# Binder design review: a CEP104 N-terminal domain-containing protein

The target is the centrosomal protein CEP104 N-terminal domain-containing protein from Pristionchus.

Target sequence: MESASERRRPYRIAFASSDEGGLDSSAALQQRDADTGWMSAGKAEQSELILDLGQIINITRISIRAHPICAAKKIQVFGSKSKNHKESRYTYLGELHFQLDLYGDLKLLFLDTRQRYVMLILSKPIDDHQNPNGHVALEFVEICGRPRGDMEDTRSGSSQGDIAPNIPPSPVPQAPSAHSSRSTASATRVGSATTNFCGLCGRRANSGDAFCRGCGECL

Starting binder: MFLEMIFKVNGRKFSVIVPMDEEIDLGGYEDLDEEEQRKLRKELQKIAKKYKENMSEEKLEKMKEAVREQAEEEGELKDVEVELVEEPSIPLQ

The two are predicted to dock like this:
């Protein structure tokens, strides 16, 4: 499977109706092992995310994992080829129905559609006593696809990039972006002995944390 | 219309949603009485089962591979087995 035309595609959040997920929800949503990538304000009737792929991509799959507690009951998925996400004619791509799940309910929507923007419309959360503020949250959203310009890969046409990667072996699997000082905000202190999730923001708490990594609330 | 297939890996369920070529007008579903709704649901189940039976092995393997990759990465597992466990369905709202 190495021609690998079908890959994860980076995106940025172009619009969010609210965002209480932390400093960089775009990056967090694109990491499968992140605890919480994006979170709405509480008690919203509806929430909206618009994701910008930066170019038209032939999308083959969208994978969405809901937060284990703050899961929207339903997410409608739309796409647009427009250059401006505010003037869009959005095409309906699918509708996903979630259930509460200890690991976060995961839906894999298979597609074959050319889009630049992906809009997610999230309903109210599923009722749960551990989500009293009524947030909806996503742990990740992955978009896989091929760039628009890979039309007929005739063997000769695209082999110009035969220099695949002058990838200098970067010497460093350094912690990315680690130089922000946010790492000192979370002192290890136990606020509630058995709580696995922050009662204020809904993020999953590590055992032994004294403060929520997302909002700083005492645990 | 969309087909939903449920796969299981080590007790966890993964939902895969796939568009279908068939077009059935589901408008007015809520206007049907309960008997008519049950009949439509039964018909949709038959259509879903037939669509899955006609699905190519290559397409099914792509779905399993996507589920396997996700499960292994999230759970730090190896050699997971991916199993299609429920009758396919066509979701209605």
């Amino acid at each position: 499977m190495e021609s690998a035309s079908e890959r994860r595609r980076p995106y940025r959040i172009a619009f969010a109706s609210s965002d209480e997920g932390g400093l960089d929800s775009s990056a967090a949503l694109q990491q499968r092992d992140a605890d919480t990538g994006w979170m709405s304000a509480g008690k919203a009737e509806q929430s909206e995310l618009i994701l910008d792929l930066g170019q038209i991509i032939n999308i083959t799959r969208i994978s969405i994992r809901a937060h284990p507690i703050c899961a929207a009951k339903k997410i409608q998925v739309f796409g647009s080829k427009s250059k401006n996400h505010k003037e869009s004619r959005y095409t309906y791509l699918g509708e996903l129905h979630f259930q509460l799940d200890l690991y976060g309910d995961l839906k894999l929507l298979f597609l074959d559609t050319r889009q630049r923007y992906v809009m997610l419309i999230l309903s109210k959360p599923i009722d749960d006593h551990q989500n009293p503020n009524g947030h909806v949250a996503l742990e990740f959203v992955e978009i896989c696809g091929r760039p628009r310009g890979d039309m007929e890969d005739t063997r000769s046409g695209s082999s110009q990039g035969d220099i695949a990667p002058n990838i200098p072996p970067s010497p460093v699997p350094q912690a990315p972006s680690a130089h922000s000082s946010r790492s000192t905000a979370s002192a290890t202190r136990v606020g509630s002995a058995t709580t696995n999730f922050c009662g204020l923001c809904g993020r999953r708490a590590n055992s032994g944390d004294a403060f929520c990594r997302g909002c700083g609330e005492c645990l | 219309m969309f087909l939903e297939m449920i796969f299981k890996v080590n007790g966890r369920k993964f939902s895969v949603i796939v568009p279908m070529d068939e077009e059935i007008d589901l408008g007015g579903y809520e206007d049907l009485d309960e008997e008519e709704q049950r009949k439509l649901r039964k018909e949709l189940q038959k259509i879903a089962k037939k669509y899955k039976e006609n699905m190519s092995e290559e397409k099914l393997e792509k779905m399993k591979e996507a589920v396997r990759e996700q499960a292994e990465e999230e759970g730090e597992l190896k050699d997971v087995e991916v199993e299609l466990v429920e009758e396919p369905s066509i979701p209605l709202q």

All structures and binding outcomes here are computed predictions, with no experiment behind them.

## 1. R12L and I17M

Provided R12L and I17M are present, the binder's predicted hold loosens sharply. In the incumbent, the starting design, Arg12 on the second strand rests against target Tyr103. Ile17 packs on target Leu96 and Leu109 while its backbone pairs with Leu108 and Phe110. The mutant has no reliable pose, so neither edit can be singled out.

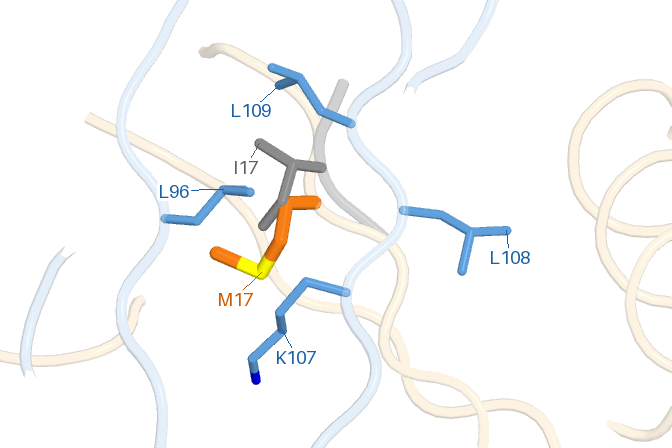
I17M beside target Leu96, Lys107, Leu108 and Leu109, with the old side chain gray, the new one orange and the target blue. These views use one predicted model apiece and draw its polar contacts as dashes; the description keeps to bonds found in a majority of the models.

## 2. E4D and R12M

E4D with R12M seems to diminish predicted affinity, and the incumbent stays. Glu4, on the binder's first strand, forms a salt bridge with target Lys107, which the shorter aspartate apparently cannot reach. Met12 also gives up arginine's contact with target Tyr103. Either loss could matter.

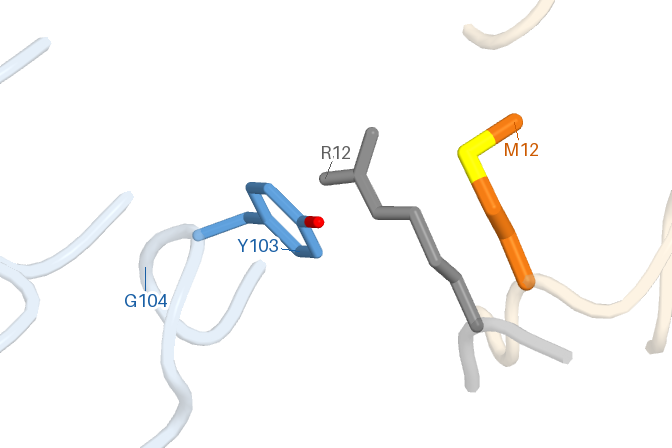
R12M with target Tyr103 and Gly104.

## 3. E4D and V16I

Swap in E4D and V16I and the design ends up a weaker predicted binder, so both are dropped. Binder Val16 ordinarily packs on target Phe110, but this mutant's placement is too uncertain to read contacts from. Asp4 features in another setback, which suggests, without proving, that glutamate's length matters.

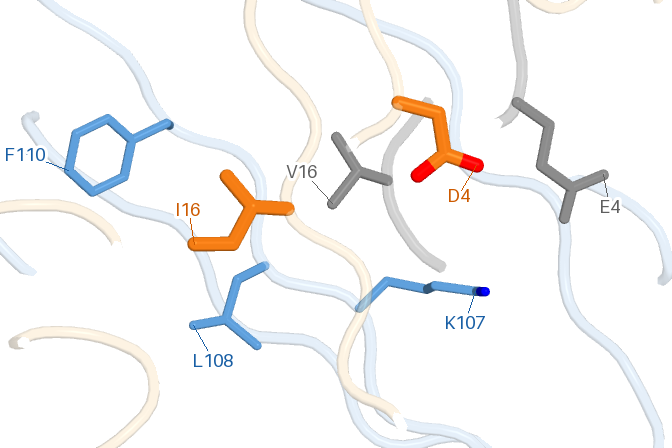
V16I and E4D near target Lys107, Leu108 and Phe110.

## 4. R12L and A66I

With R12L and A66I present, the modelled grip loosens greatly, and the incumbent stands. Ala66, on the binder's second helix, lies against target Arg61, where a branched side chain might crowd the interface. No trustworthy pose emerges to check this. Every replacement of Arg12 has accompanied a decline, though always alongside another edit.

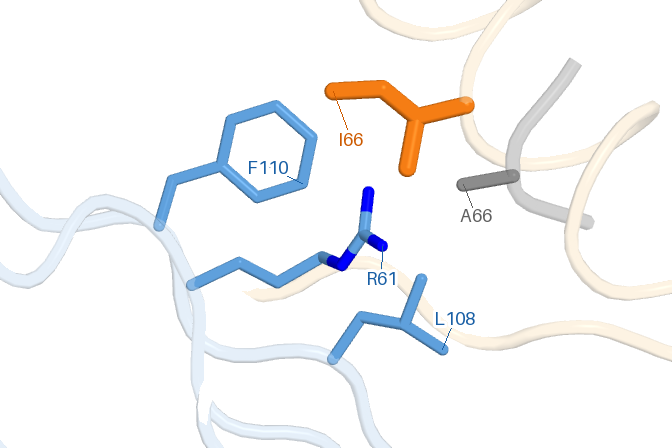
A66I with target Arg61, Leu108 and Phe110.

## 5. V18I

V18I seems to leave predicted affinity intact and is not adopted. Val18, on the binder's second strand, only grazes target Phe110, whereas the larger isoleucine packs against the ring. That extra hydrophobic contact appears to add little.

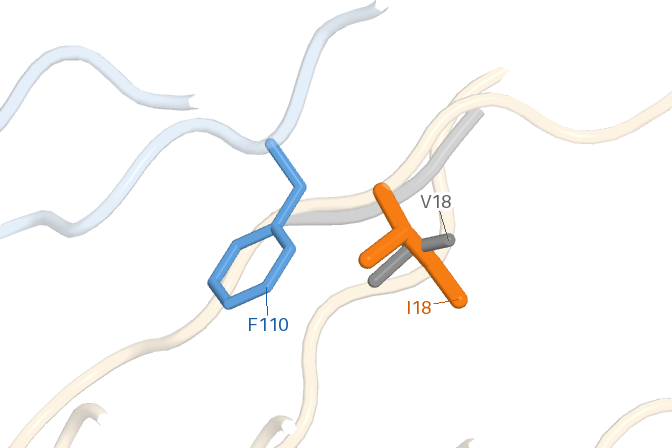
V18I beside target Phe110, with the old binder laid onto the new pose.

## 6. E73A

Swap in E73A and the design becomes a stronger predicted binder and the new incumbent. Glu73, on the binder's second helix, both packs on target Arg32 and forms a salt bridge with it. Alanine keeps only the packing. The contacts do not explain the gain, although alanine favors helices and an exposed salt bridge can be worth little.

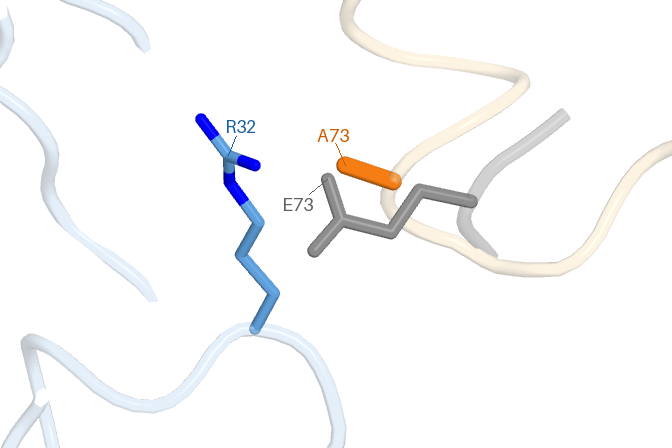
E73A next to target Arg32.

## 7. P19M and Q93N

Provided P19M and Q93N are present, the computed hold loosens, and the incumbent remains. On the binder's second strand, Pro19 brushes target Phe110, while Met19 merely brushes target Leu93. Asn93, at the binder's tail, turns a faint contact with target His97 into a hydrogen bond. Binder Phe2 meanwhile trades target Leu109 for Glu95, and that lost hydrophobic packing may outweigh the new bond.

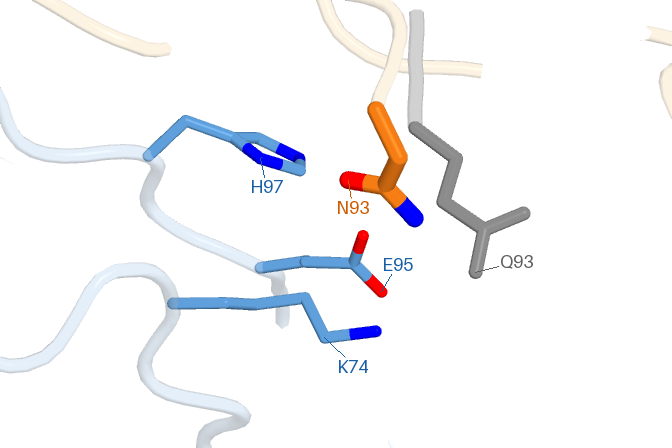
Q93N with target Lys74, Glu95 and His97.

## 8. I17V and Q70H

I17V with Q70H seems to enhance predicted affinity, and both carry forward. Val17 preserves isoleucine's packing on target Leu96 and Leu109 and its backbone pairing. On the second helix, Gln70 packs on target Leu106, while His70 also reaches Leu108 and Phe140 and hydrogen-bonds to Ser63. A polar ring suits this mixed surface, making histidine the likelier contributor, though it is not tested alone. Binder Glu69 also gains a salt bridge to target Arg32.

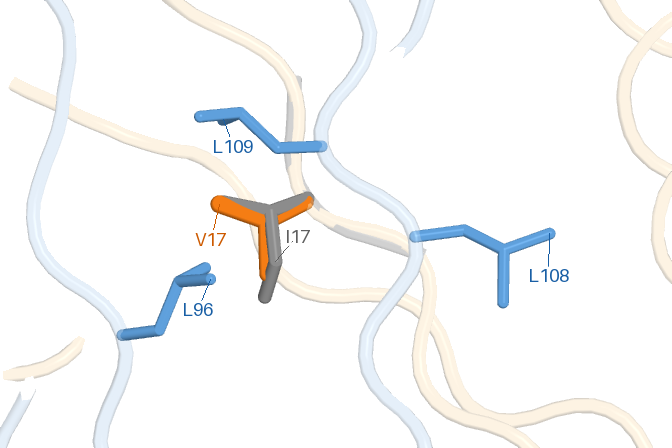
I17V with target Leu96, Leu108 and Leu109.

## 9. F14Y

Swap in F14Y and the mutant is expected to bind much like the incumbent, which stays. Either ring packs on target Leu106 from the binder's second strand, and the hydroxyl finds no target partner. Target Arg32 exchanges its salt bridge with binder Glu69 for a hydrogen bond with His70, apparently an even trade.

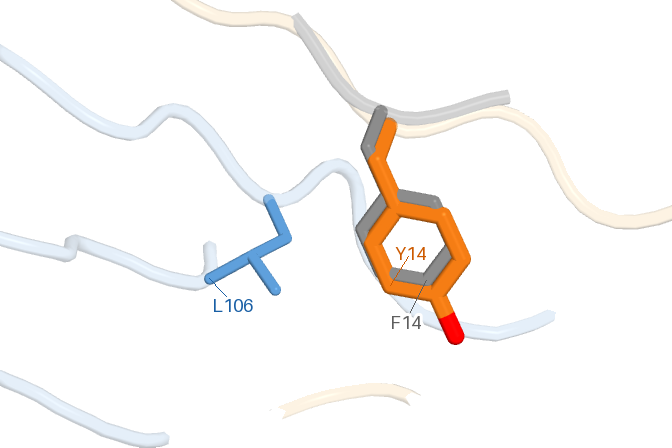
F14Y against target Leu106.

## 10. F2P, G27S, K59T and M63F

With F2P, G27S, K59T and M63F present, the predicted hold tightens, and this mutant becomes the incumbent. The pose shifts. On the first strand, Phe2 covers target Tyr92, Leu93 and Gly94, whereas Pro2 sits on Glu95. On the second helix, Phe63 replaces methionine against target Phe110, plausibly a favorable meeting of aromatic rings, and binder Lys62 joins it there.

Binder His70 gains hydrogen bonds to target Arg32 and Glu142, while Glu69 loses its bridge to Arg32. Binder positions 27 and 59 make no lasting target contact before or after. The credit cannot be divided among the edits.

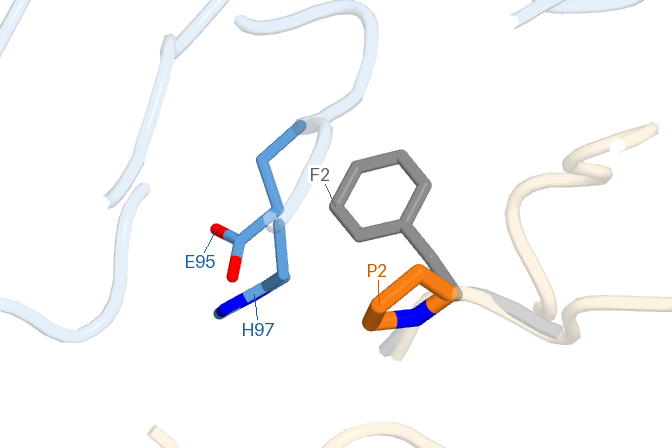
F2P near target Glu95 and His97, with the old binder laid onto the new pose.

## 11. P2D and V18T

P2D with V18T seems to diminish computed affinity, so neither is kept. Asp2 replaces proline's packing on target Glu95 with a hydrogen bond to that residue's backbone, but brings a negative charge near an acidic side chain. Thr18 skims target Phe110, where valine has no stable contact. Charge repulsion or a more polar binder strand could be responsible.

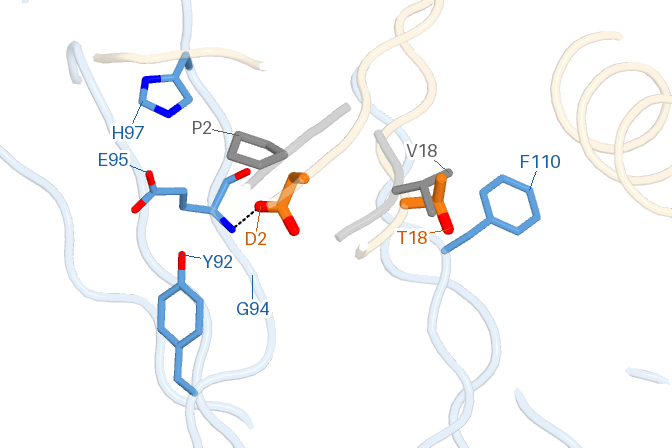
P2D and V18T with target Tyr92, Gly94, Glu95, His97 and Phe110.

## 12. P19M and E86G

Swap in P19M and E86G and the design ends up a stronger predicted binder, taking over as incumbent. Binder Pro19 makes only glancing contacts, while Met19 packs on target Tyr92, Gly94 and Leu109. Binder position 86, in a loop, has no steady target contact either way.

P19M also appears in the unfavorable mutant 7, when Phe2 still occupies this patch. Replacing Phe2 may have made room for methionine, although the accompanying edits differ too.

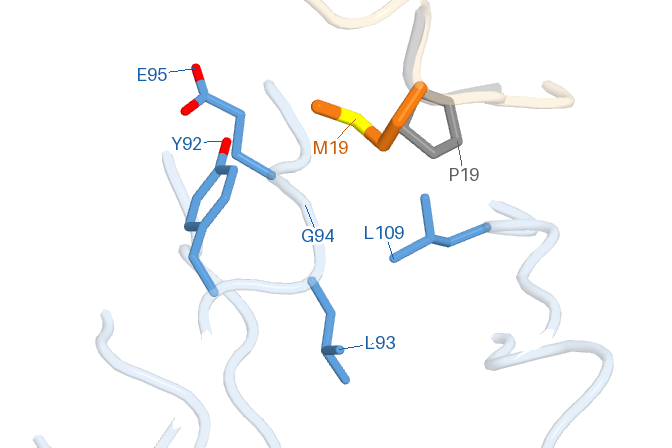
P19M with target Tyr92, Leu93, Gly94, Glu95 and Leu109, the old binder laid onto the new pose.

## 13. V17K and K62L

Provided V17K and K62L are present, the modelled hold loosens drastically, and the incumbent stands. No dependable pose remains. Binder Lys62 only grazes target Phe110 beforehand, whereas Val17 sits against target Leu96 and Leu109 within the strand pairing. A charge among those leucines is the more probable cause.

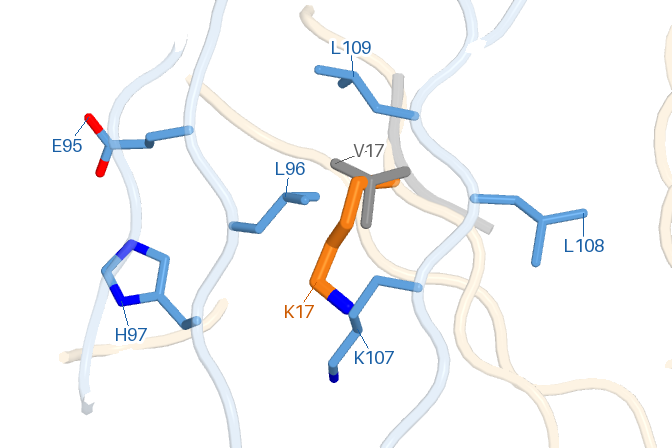
V17K with target Glu95, Leu96, His97, Lys107, Leu108 and Leu109, the mutant laid onto the earlier design's pose.

## 14. V17F, M19S, F63E and A66M

Together, V17F, M19S, F63E and A66M seem to diminish predicted affinity severely, and all are discarded. The pose shifts. Phe17 keeps its backbone pairing and target Leu96, but leaves Leu109 for His97 and Lys107. Ser19 exchanges methionine's packing for a hydrogen bond to the backbone of target Leu93. Glu63 puts a charge against target Phe110, and Met66 retains Phe110 but loses Arg61.

Binder Glu4 and Ser15 also lose their polar links to target Lys107, and Ser15 its backbone bond to Leu106. The strand pairing appears to fray, with no single edit clearly to blame.

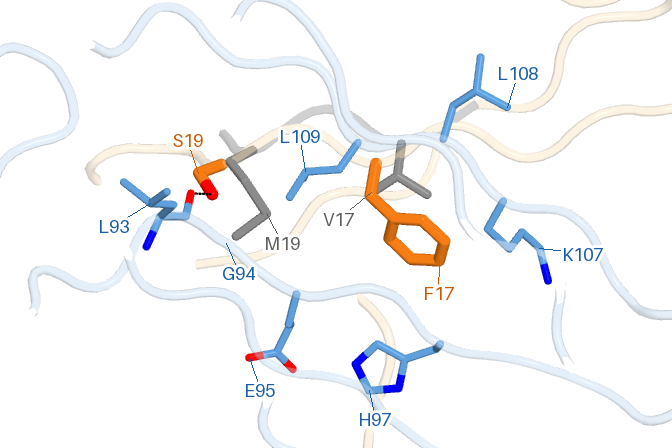
V17F and M19S with target Leu93, Gly94, Glu95, His97, Lys107, Leu108 and Leu109.

## 15. E4R and F14L

Swap in E4R and F14L and the design ends up a far weaker predicted binder, leaving the incumbent in place. Arg4 forfeits the salt bridge to target Lys107 and scarcely reaches His97. Leu14 keeps target Leu106 and adds Leu108. As the pose shifts, binder Arg12 gains a bridge to target Asp101, but Ser15 loses its backbone bond to Leu106, Met19 leaves Leu109 and His70 releases Arg32. The charge reversal is the likelier cause, consistent with both E4D mutants.

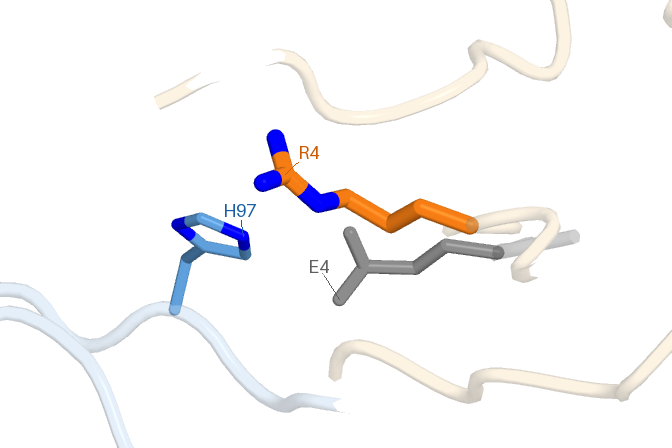
E4R near target His97, with the old binder laid onto the new pose.

## 16. V18I and Q93N

With V18I and Q93N present, the predicted grip holds about steady, and the incumbent is retained. Binder Ile18, like valine, only skims target Phe110. The binder's terminal Asn93 packs on target Lys73, which glutamine just brushes. Both edits appear peripheral here.

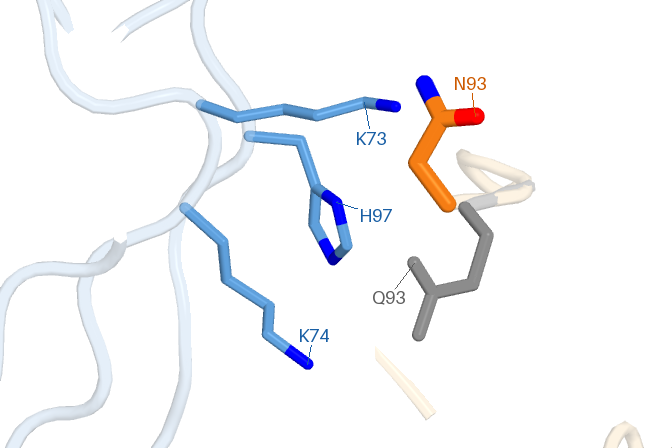
Q93N with target Lys73, Lys74 and His97.

## The resulting design

The best design is mutant 12, carrying F2P, I17V, P19M, G27S, K59T, M63F, Q70H, E73A and E86G. It is predicted to bind far better than the start, with a confidently modelled interface.

Final binder: MPLEMIFKVNGRKFSVVVMMDEEIDLSGYEDLDEEEQRKLRKELQKIAKKYKENMSEETLEKFKEAVREHAEAEGELKDVEVELVGEPSIPLQ

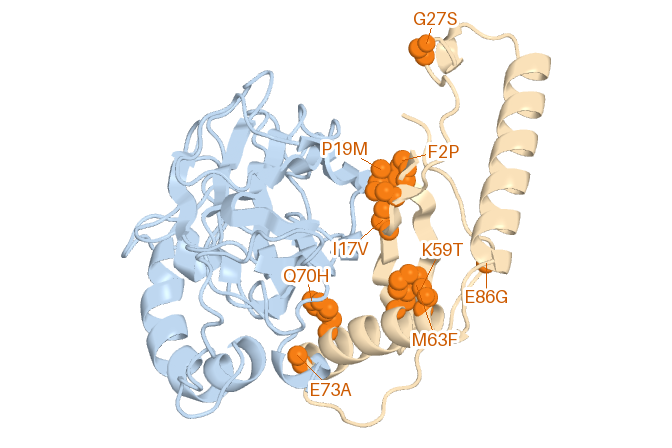
The whole final complex, with the target pale blue, the binder pale orange and side chains that differ from the start as orange spheres.

## What the target wants

The predictions favor a binder strand whose Ser15 and Val17 pair with the target backbone at Leu106, Leu108 and Phe110. Along it, they favor a compact, branched hydrophobe at position 17, either phenylalanine or tyrosine at 14, and Val16 against target Phe110. Met19 suits the target's Tyr92 and Leu109 patch when binder position 2 is proline. Binder Glu4 is worth keeping for target Lys107, as is Arg12 for Tyr103.

On the helix, the models favor Phe63 against target Phe110, a small Ala66, and His70 linking the target's hydrophobic surface to its Arg32, Ser63 and Glu142. Alanine is preferred to glutamate at binder position 73, while Glu69 and Glu74 pair with target Arg61 and Arg65.

The predictions disfavor shortening Glu4 or reversing its charge, replacing Arg12 with a hydrophobe, adding charge at binder positions 2, 17 or 63, and adding bulk at 17 or 66. These cautions all come from combined edits, so each is provisional.